Editing a minibinder against glycerol-3-phosphate cytidylyltransferase

Target, bacterial glycerol-3-phosphate cytidylyltransferase: MKNQTKKVLTVGVFDFFHLGHLNVLESAKGQGDYLIVAVHDDKLNIKGIKFLYTLEERMRIVNSLRFVDEVISYERVDILVENVDFDIFVHGPDQNHQYFKKAFEWCAKNNKQIIELKRTEGISSSKLRDILNNKDI

Starting binder: MDLDAAAARLYRRVRREFRRAGISRRELRRSLERAARGAGYIELEVRAGRYSIVIMQRFDRLTPRTLRRALRRALRLLRALAR

Predicted starting complex, target first:
């Protein structure tokens, strides 16, 4: 018998939603009982990348998956992890910039499990954009 | 289903959090109506100055407990952002 529900937190932009995103979210759900997905709010668009979908559209797509239990927006992952109730933080290998490093440190100090998922080979938003831009059709 | 009665009950059960979030019963009623008409999820936005946090929950999984928890998270995040 379980002592309590295990809550999983995972994060991402989730633009150009594809099989890789689905695999990550399904794997994250498999780590526990309740999956919280935080979707990056690109309010300032400081990276200069033009996204296909708005924040609300990306959140709606993620929320449509039957194994996603809750969706919330966020701006900075280091602030997010301090303020969301979870047991397990699941991340991809490319999620490693300074705010992720701060988030990992906080998780370690606060007895939160950290799980890194493997990359889904051959699928990414960048690769899909490259294919579309290079096609002569 | 009587959406006015459902909104009133849910609002009362989670009143503290809705009031702190600046979300009126009318706003909740409208979000419930959209969810019931086919959106399938409740959507609420919590604002503080230039900051906002959007929460979404599937309508078929919505309870006072899950909504209270989500609102509390949004409020905590907003306070942290505003520091």
């Amino acid at each position: 018998m379980k002592n309590q529900t295990k809550k999983v937190l995972t994060v991402g932009v989730f633009d150009f939603f594809h099989l890789g995103h689905l695999n990550v979210l399904e794997s994250a759900k498999g780590q526990g009982d309740y999956l919280i997905v935080a979707v990056h709010d690109d309010k300032l668009n400081i990276k200069g990348i033009k996204f296909l979908y708005t924040l609300e559209e990306r959140m709606r797509i993620v929320n449509s998956l039957r194994f996603v239990d809750e969706v919330i927006s966020y701006e900075r992952v280091d602030i997010l992890v301090e303020n969301v109730d979870f047991d397990i933080f699941v991340h991809g290998p490319d999620q490693n910039h300074q705010y992720f490093k701060k988030a990992f440190e906080w998780c370690a100090k606060n007895n939160k499990q950290i799980i890194e998922l493997k990359r889904t080979e051959g699928i990414s938003s960048s690769k899909l954009r490259d294919i579309l831009n290079n096609k002569d059709i | 289903m009587d959406l006015d009665a459902a909104a009133a009950r849910l609002y009362r059960r989670v009143r503290r959090e809705f009031r702190r979030a600046g979300i009126s019963r009318r706003e909740l009623r409208r979000s419930l109506e959209r969810a019931a008409r086919g959106a399938g999820y409740i959507e609420l936005e919590v604002r503080a100055g230039r900051y906002s946090i959007v929460i979404m929950q599937r309508f078929d999984r919505l309870t006072p407990r899950t909504l209270r928890r989500a609102l509390r998270r949004a409020l905590r995040l907003l306070r942290a952002l505003a520091r």

All structures and outcomes here are computed rather than measured, with each effect drawn from a comparison of predicted interfaces.

1. Problem: If you try S52->D and R58->Y in the binder, what outcome for binding do you anticipate? Solution: A predicted decline. Binder S52, on strand 2, hydrogen-bonds to target K43, while binder R58 grazes the target segment from N63 to V68. The mutant cannot be placed reliably, so its contacts are unknown and neither edit can be singled out. The starting binder remains the working design.

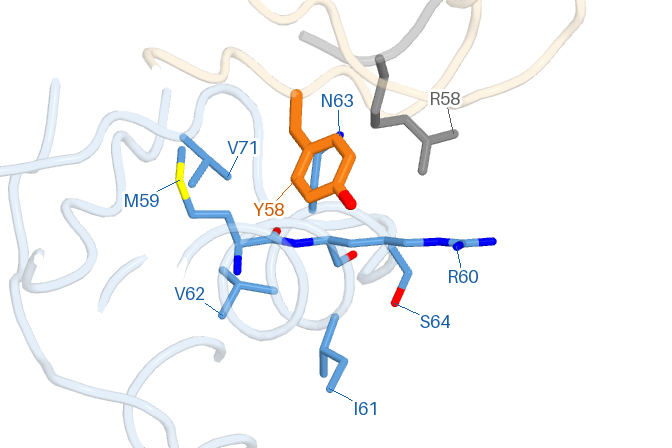
R58->Y, with the mutant laid onto the earlier pose, the old side chain gray, the new one orange, and target residues including N63, S64 and V71 blue. The close-ups each come from a single predicted structure, whose polar contacts are dashed; the description keeps to bonds found in a majority of the models.

2. Problem: Does the mutant with M56->V and R61->M hold onto the target as well as before? Solution: No, it is predicted to hold on less well, and both edits are dropped. Binder M56 lies against target E56, M59, R60 and N63. Binder R61, in a loop, forms a salt bridge with target D69 and hydrogen-bonds to the backbone of target R66 and V68. Valine's shorter reach or the lost charge could matter, but the mutant's pose is uncertain.

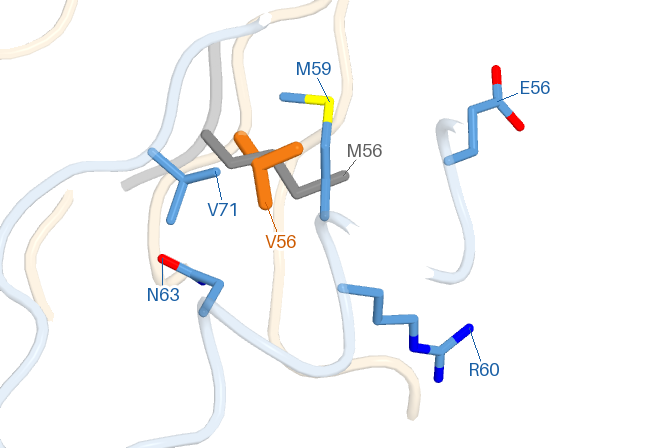
M56->V with target E56, M59, R60, N63 and V71.

3. Problem: What is the net effect on binding when the working design receives V54->T? Solution: Essentially none is predicted, and the edit is not kept. Both residues rest against target M59 and make backbone hydrogen bonds with target S73. Threonine has nearly valine's branched shape, which probably lets strand 2 pair with the target as before.

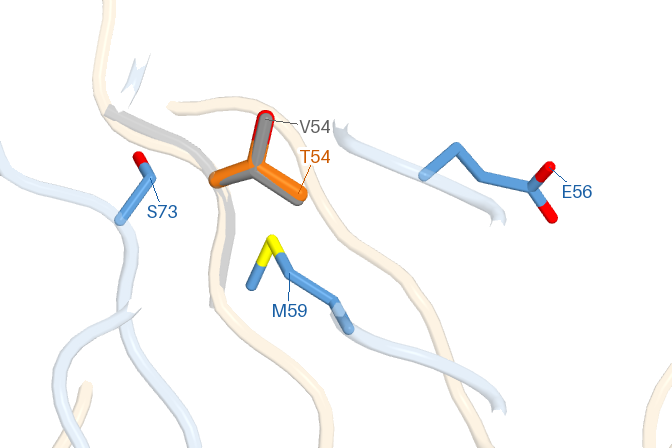
V54->T with target E56, M59 and S73.

4. Problem: How would you characterise the impact of E45->V and T66->L on the bound state? Solution: It is predicted to be stabilised, and both edits enter the working design. Binder position 45, on strand 1, has no stable target contact with either residue, and position 66, on helix 3, only brushes target Y34 before and after. Binder R61 even loses its hydrogen bond to the backbone of target V68. The contacts do not explain the gain, though valine generally suits strands and leucine helices.

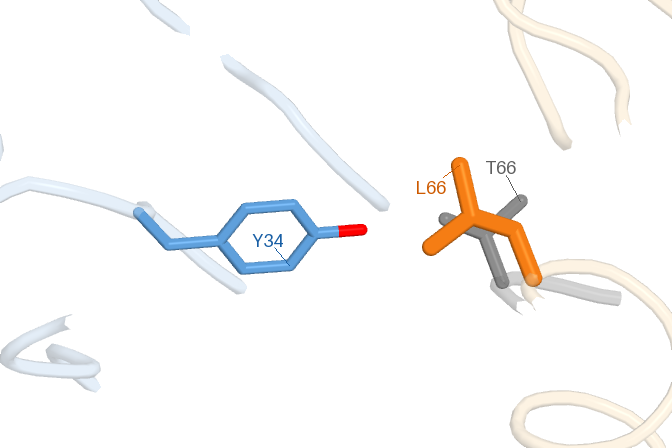
T66->L with target Y34.

5. Problem: Can you tell how binding shifts, if at all, with A70->G and R76->Y? Solution: Predicted binding shifts sharply downward, so neither edit stays. On helix 3, binder A70 skims target E70, while binder R76 leans on target N83 and hydrogen-bonds to its backbone. The mutant has no dependable placement. Glycine may loosen the helix, or tyrosine's ring may fit poorly where flexible arginine lies.

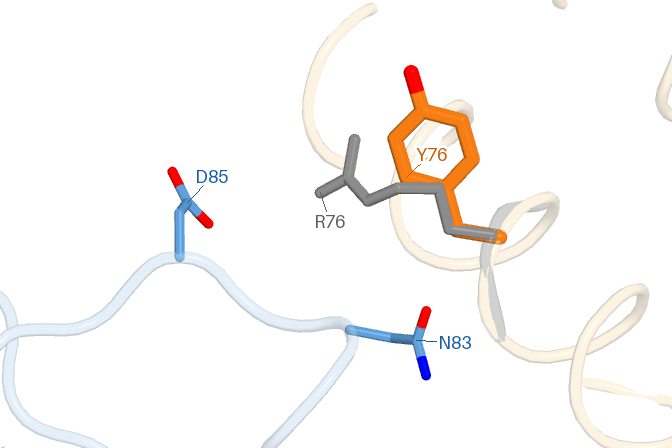
R76->Y with target N83 and D85.

6. Problem: Would I53->L leave the binder binding any differently from the working design? Solution: Yes, far more weakly in the prediction, and isoleucine stays. Binder I53, on strand 2, sits against target I72, whereas the leucine mutant finds no convincing pose. The two side chains are equal in size and both hydrophobic, so isoleucine's branching next to the backbone probably matters, for fit or for strand stability.

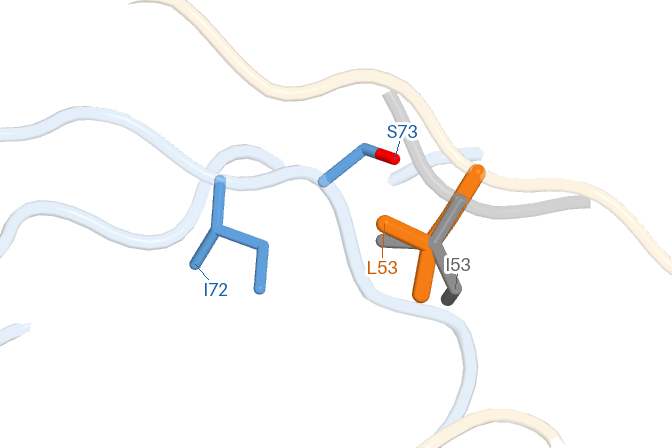
I53->L with target I72 and S73.

7. Problem: What do you anticipate for binding if you try A80->L? Solution: A large predicted decline, and the edit is discarded. Binder A80, on helix 3, lies just within reach of target I79 and N83. Leucine may be too bulky for that gap, although the mutant's placement is too doubtful to show a clash.

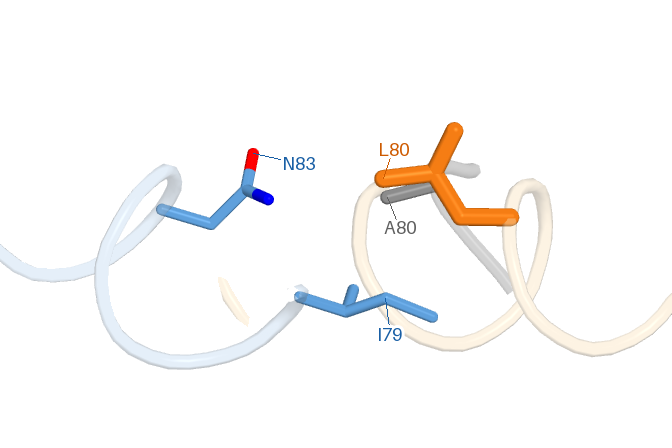
A80->L with target I79 and N83.

8. Problem: Does the D60->E mutant hold onto the target as well as before? Solution: Yes, it is predicted to hold on even better, and the edit is kept. Neither acid makes lasting contact with the target from this loop. Nearby, binder R58 gains hydrogen bonds to the backbone of target N63 and V68, while binder Y41 and I53 lose their packing and binder R61 its salt bridge to target D69. The longer side chain may help indirectly, by adjusting the loop beside R58.

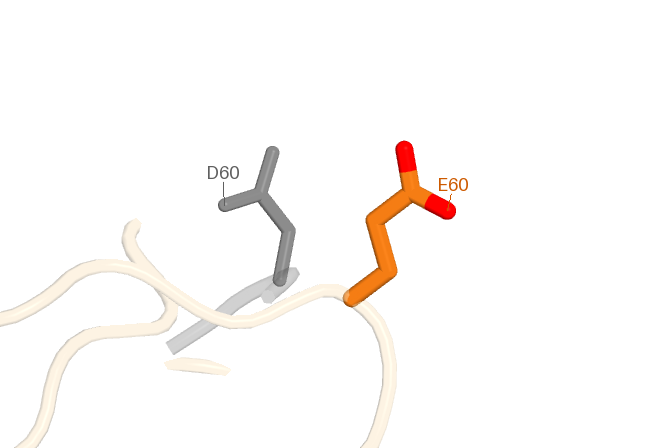
D60->E, with no target residue close enough to draw.

9. Problem: What net effect on binding follows from R76->P? Solution: A large predicted loss, so arginine stays. In the working design, binder R76 rests on target N83, but the mutant cannot be positioned with confidence. Proline lacks the backbone NH that a helix needs for hydrogen bonding, so it probably distorts helix 3 as well as removing the long side chain.

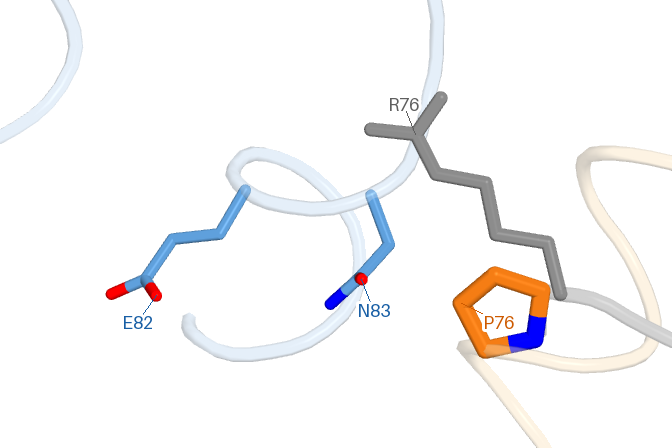
R76->P with target E82 and N83.

10. Problem: How would you describe the impact of V54->T and R69->G on the bound state? Solution: It is greatly stabilised in the prediction, and both edits join the working design. Binder T54 keeps valine's contacts with target M59 and S73, and position 69, on helix 3, has no persistent contact before or after. Elsewhere, binder E43, I53 and I55 gain packing against target E56, I72 and E70 respectively, while binder L77 leaves target N83. V54->T alone is neutral in mutant 3, which points toward R69->G or the combination, but that comparison uses an earlier working design.

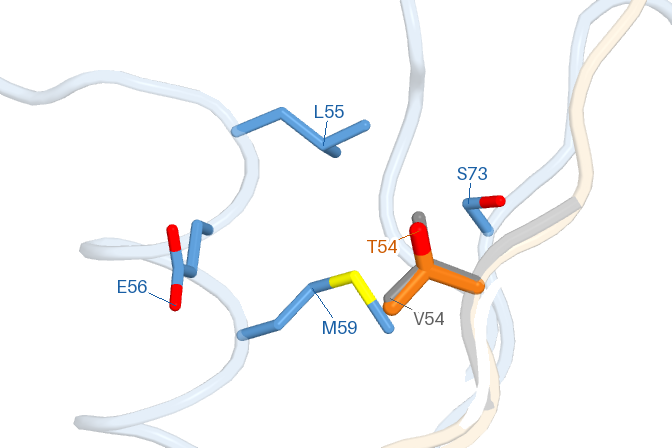
V54->T with target L55, E56, M59 and S73.

11. Problem: How does binding shift, if at all, with A35->G and A36->V? Solution: It is predicted to shift downward, and both alanines stay. These helix 2 positions make no regular target contact in either design. Glycine and valine both favor helices less than alanine does, so the effect may pass through the fold. Among other changes, binder I53 and L77 lose target I72, and L77 meets target N83 and V84 instead.

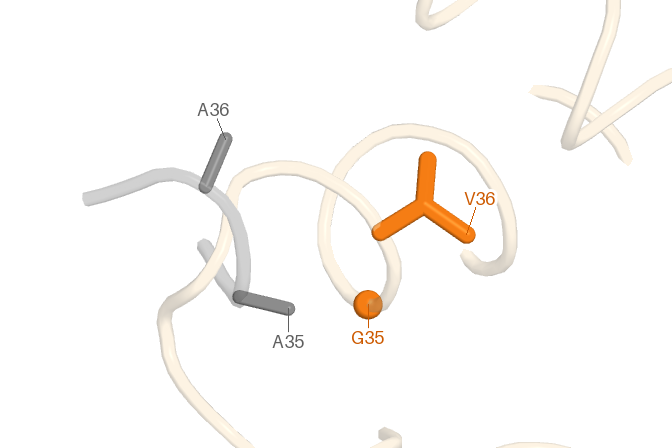
A35->G and A36->V, with the old binder laid onto the new pose and no target residue near enough to draw.

12. Problem: Would Y51->L make the binder bind any differently? Solution: Yes, much more weakly by prediction, so it is set aside. Binder Y51, on strand 2, lightly touches target E75, and leucine keeps no such contact. Binder E43 and I53 also lose their packing against target E56 and I72, though new contacts appear elsewhere. The aromatic ring may support the binder's strands more than its slight target contact suggests.

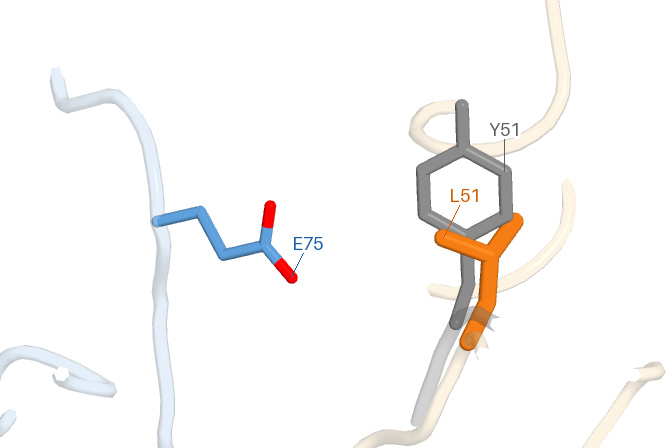
Y51->L with target E75.

13. Problem: If you try V46->L, what outcome for binding do you expect? Solution: Essentially no predicted change, and the working design stands. Neither residue engages the target steadily from strand 1. Contacts elsewhere seem to trade off: binder R61, for example, gains a hydrogen bond to the backbone of target R66 as binder R58 loses its own.

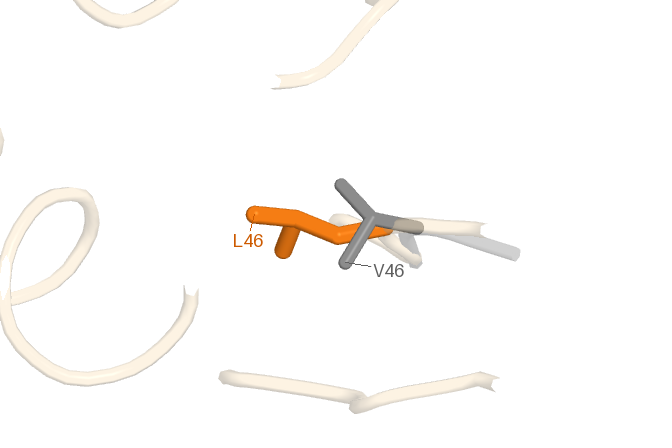
V46->L, with no target residue within drawing range.

14. Problem: With M56->Y and Q57->K, does the binder hold on as well as before? Solution: No, its predicted hold is weaker, and neither edit is kept. Binder Y56 retains methionine's contacts and adds packing against target V71. Where binder Q57 makes only glancing contact, K57 hydrogen-bonds to target Y34 and forms a salt bridge with target E70. However, binder E43 and I53 lose packing, and binder R58 loses its bond to the backbone of target L65. The local gains may come at the cost of fit along the strand.

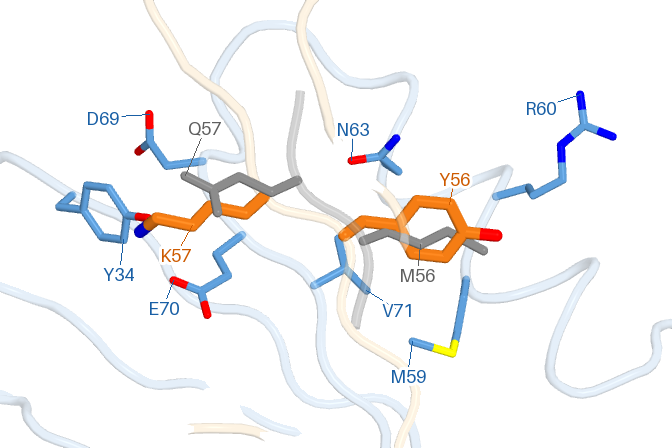
M56->Y and Q57->K with target Y34, M59, R60, N63, E70 and V71.

15. Problem: What is the net effect on binding of Q57->R with R58->Y? Solution: A large predicted loss, and the pair is dropped. Binder R58 hydrogen-bonds to the backbone of target N63, L65, R66 and V68. Y58 gives up that network for packing and a backbone pairing with target D69, while binder R57 gains a salt bridge to target E70. Tyrosine cannot match arginine's spread of hydrogen-bond donors, a plausible cause, although the two edits are not separated.

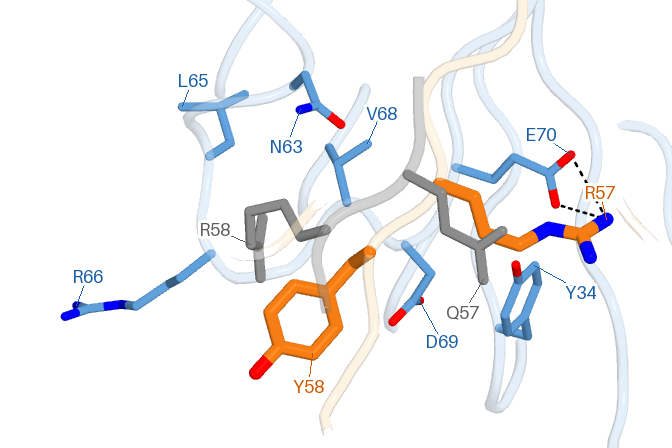
Q57->R and R58->Y with target N63, L65, R66, V68, D69 and E70.

16. Problem: What impact do R68->E and L71->I have on the bound state? Solution: It is predicted to be destabilised, so the working design is unchanged. Neither helix 3 position contacts the target consistently, before or after. Binder I55 and R73 lose packing against target E70, and binder L77 against target I72, despite gains elsewhere. The charge reversal or isoleucine's branching might shift the helix, but the contacts leave the cause open.

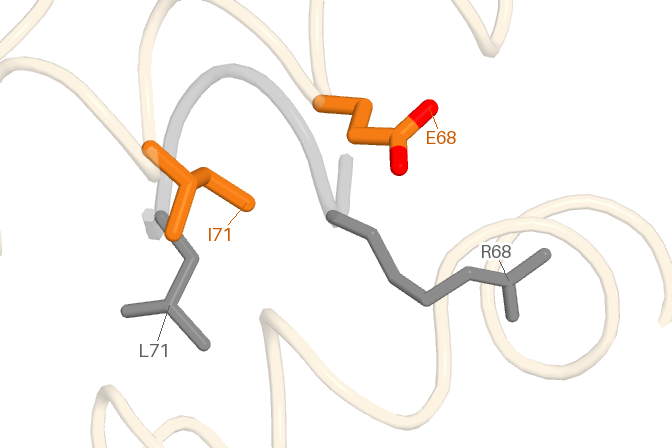
R68->E and L71->I, with no target residue close enough to show.

17. Problem: Can you say how binding shifts, if at all, with Q57->M and A82->M? Solution: Predicted binding hardly shifts, and the edits are not adopted. Like glutamine, binder M57 only skims target Y34, N63 and D69, adding a faint touch on target E70. Binder position 82, on helix 3, has no settled contact either way. Neither methionine appears to find a surface to bury itself against.

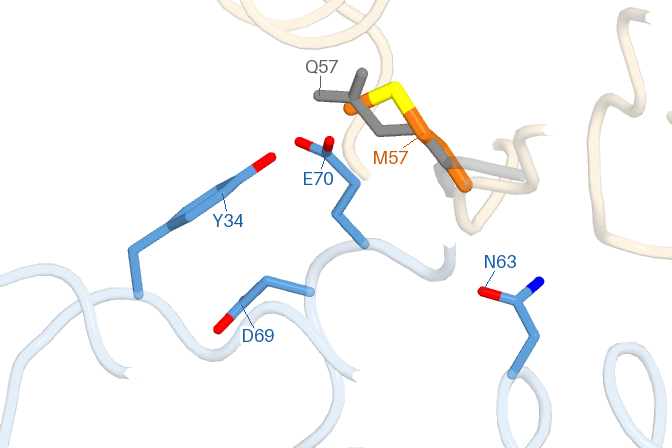
Q57->M with target Y34, N63, D69 and E70.

18. Problem: Would Q57->M alone leave binding any different from that of the working design? Solution: No, it is predicted to be essentially the same, and glutamine stays. Binder M57 again merely brushes the same target residues. Read alongside mutant 17, this suggests that A82->M is also close to neutral and that the two edits are not masking each other.

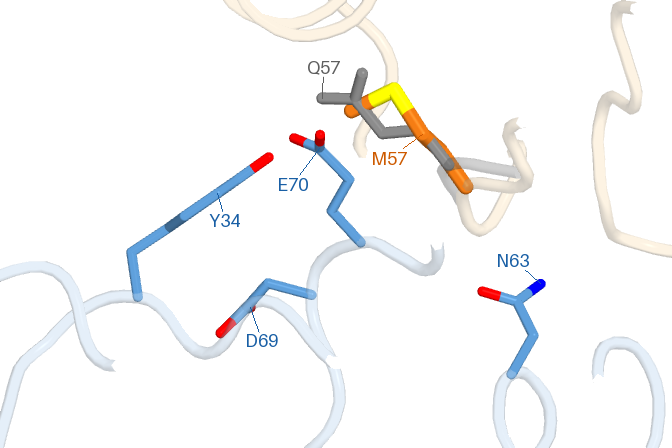
Q57->M beside target Y34, N63, D69 and E70.

19. Problem: What outcome for binding do you anticipate from R58->A and L81->N? Solution: A steep predicted decline, and both edits are rejected. Alanine cannot make binder R58's hydrogen bonds to the target backbone and scarcely reaches target N63. On helix 3, binder L81 lies against target E75, whereas N81 only grazes target I79. Both edits remove contacts, so either could contribute.

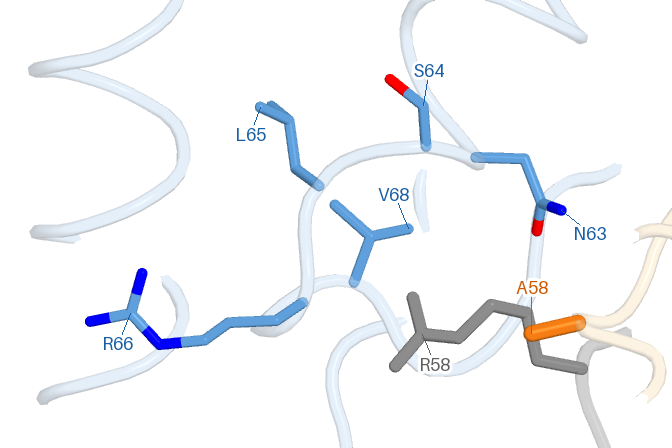
R58->A with target N63, S64, L65, R66 and V68.

The best design overall is mutant 10, which carries E45->V, V54->T, D60->E, T66->L and R69->G. It is predicted to bind far better than the starting binder, and its interface is modelled with confidence.

Final binder: MDLDAAAARLYRRVRREFRRAGISRRELRRSLERAARGAGYIELVVRAGRYSITIMQRFERLTPRLLRGALRRALRLLRALAR

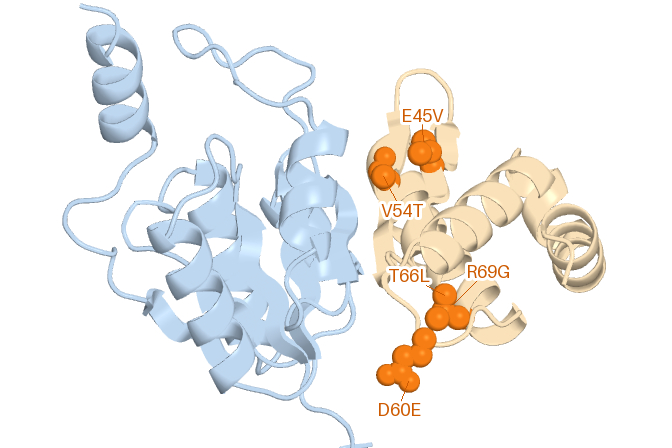
The whole final complex, with the target pale blue, the binder pale orange and the side chains that differ from the start as orange spheres.

The predictions favor a binder whose strand 2 pairs with the target backbone, position 54 with target S73 and position 56 with target V71. Valine or threonine serves at 54. Isoleucine is preferred to leucine at 53, against target I72, and binder I55 covers target E70 and I72. Flexible methionine at 56 fits against target M59, R60 and N63, and binder S52 offers a hydrogen bond to target K43. Arginine at 58 reaches the target backbone from N63 to V68; every mutant replacing it fares worse, though each carries a second edit.

Helix 3 supplies most of the remaining interface. Here the predictions favor a positive R73 opposite target E70, a hydrophobic L77 against target I72, I79 and L80, a long R76 and a small A80 beside target N83, and L81 against target E75. They also favor keeping binder V45, E60, L66 and G69, although these make little or no direct contact and only E60 is tested alone.

In the binder, the predictions argue against leucine at 51, 53 or 80 and proline at 76, and against the paired edits tried at 35 and 36 or at 68 and 71. They give no support to adding a positive charge at 57, since both mutants that gain a salt bridge there, each with a neighbouring edit, are predicted to bind more weakly.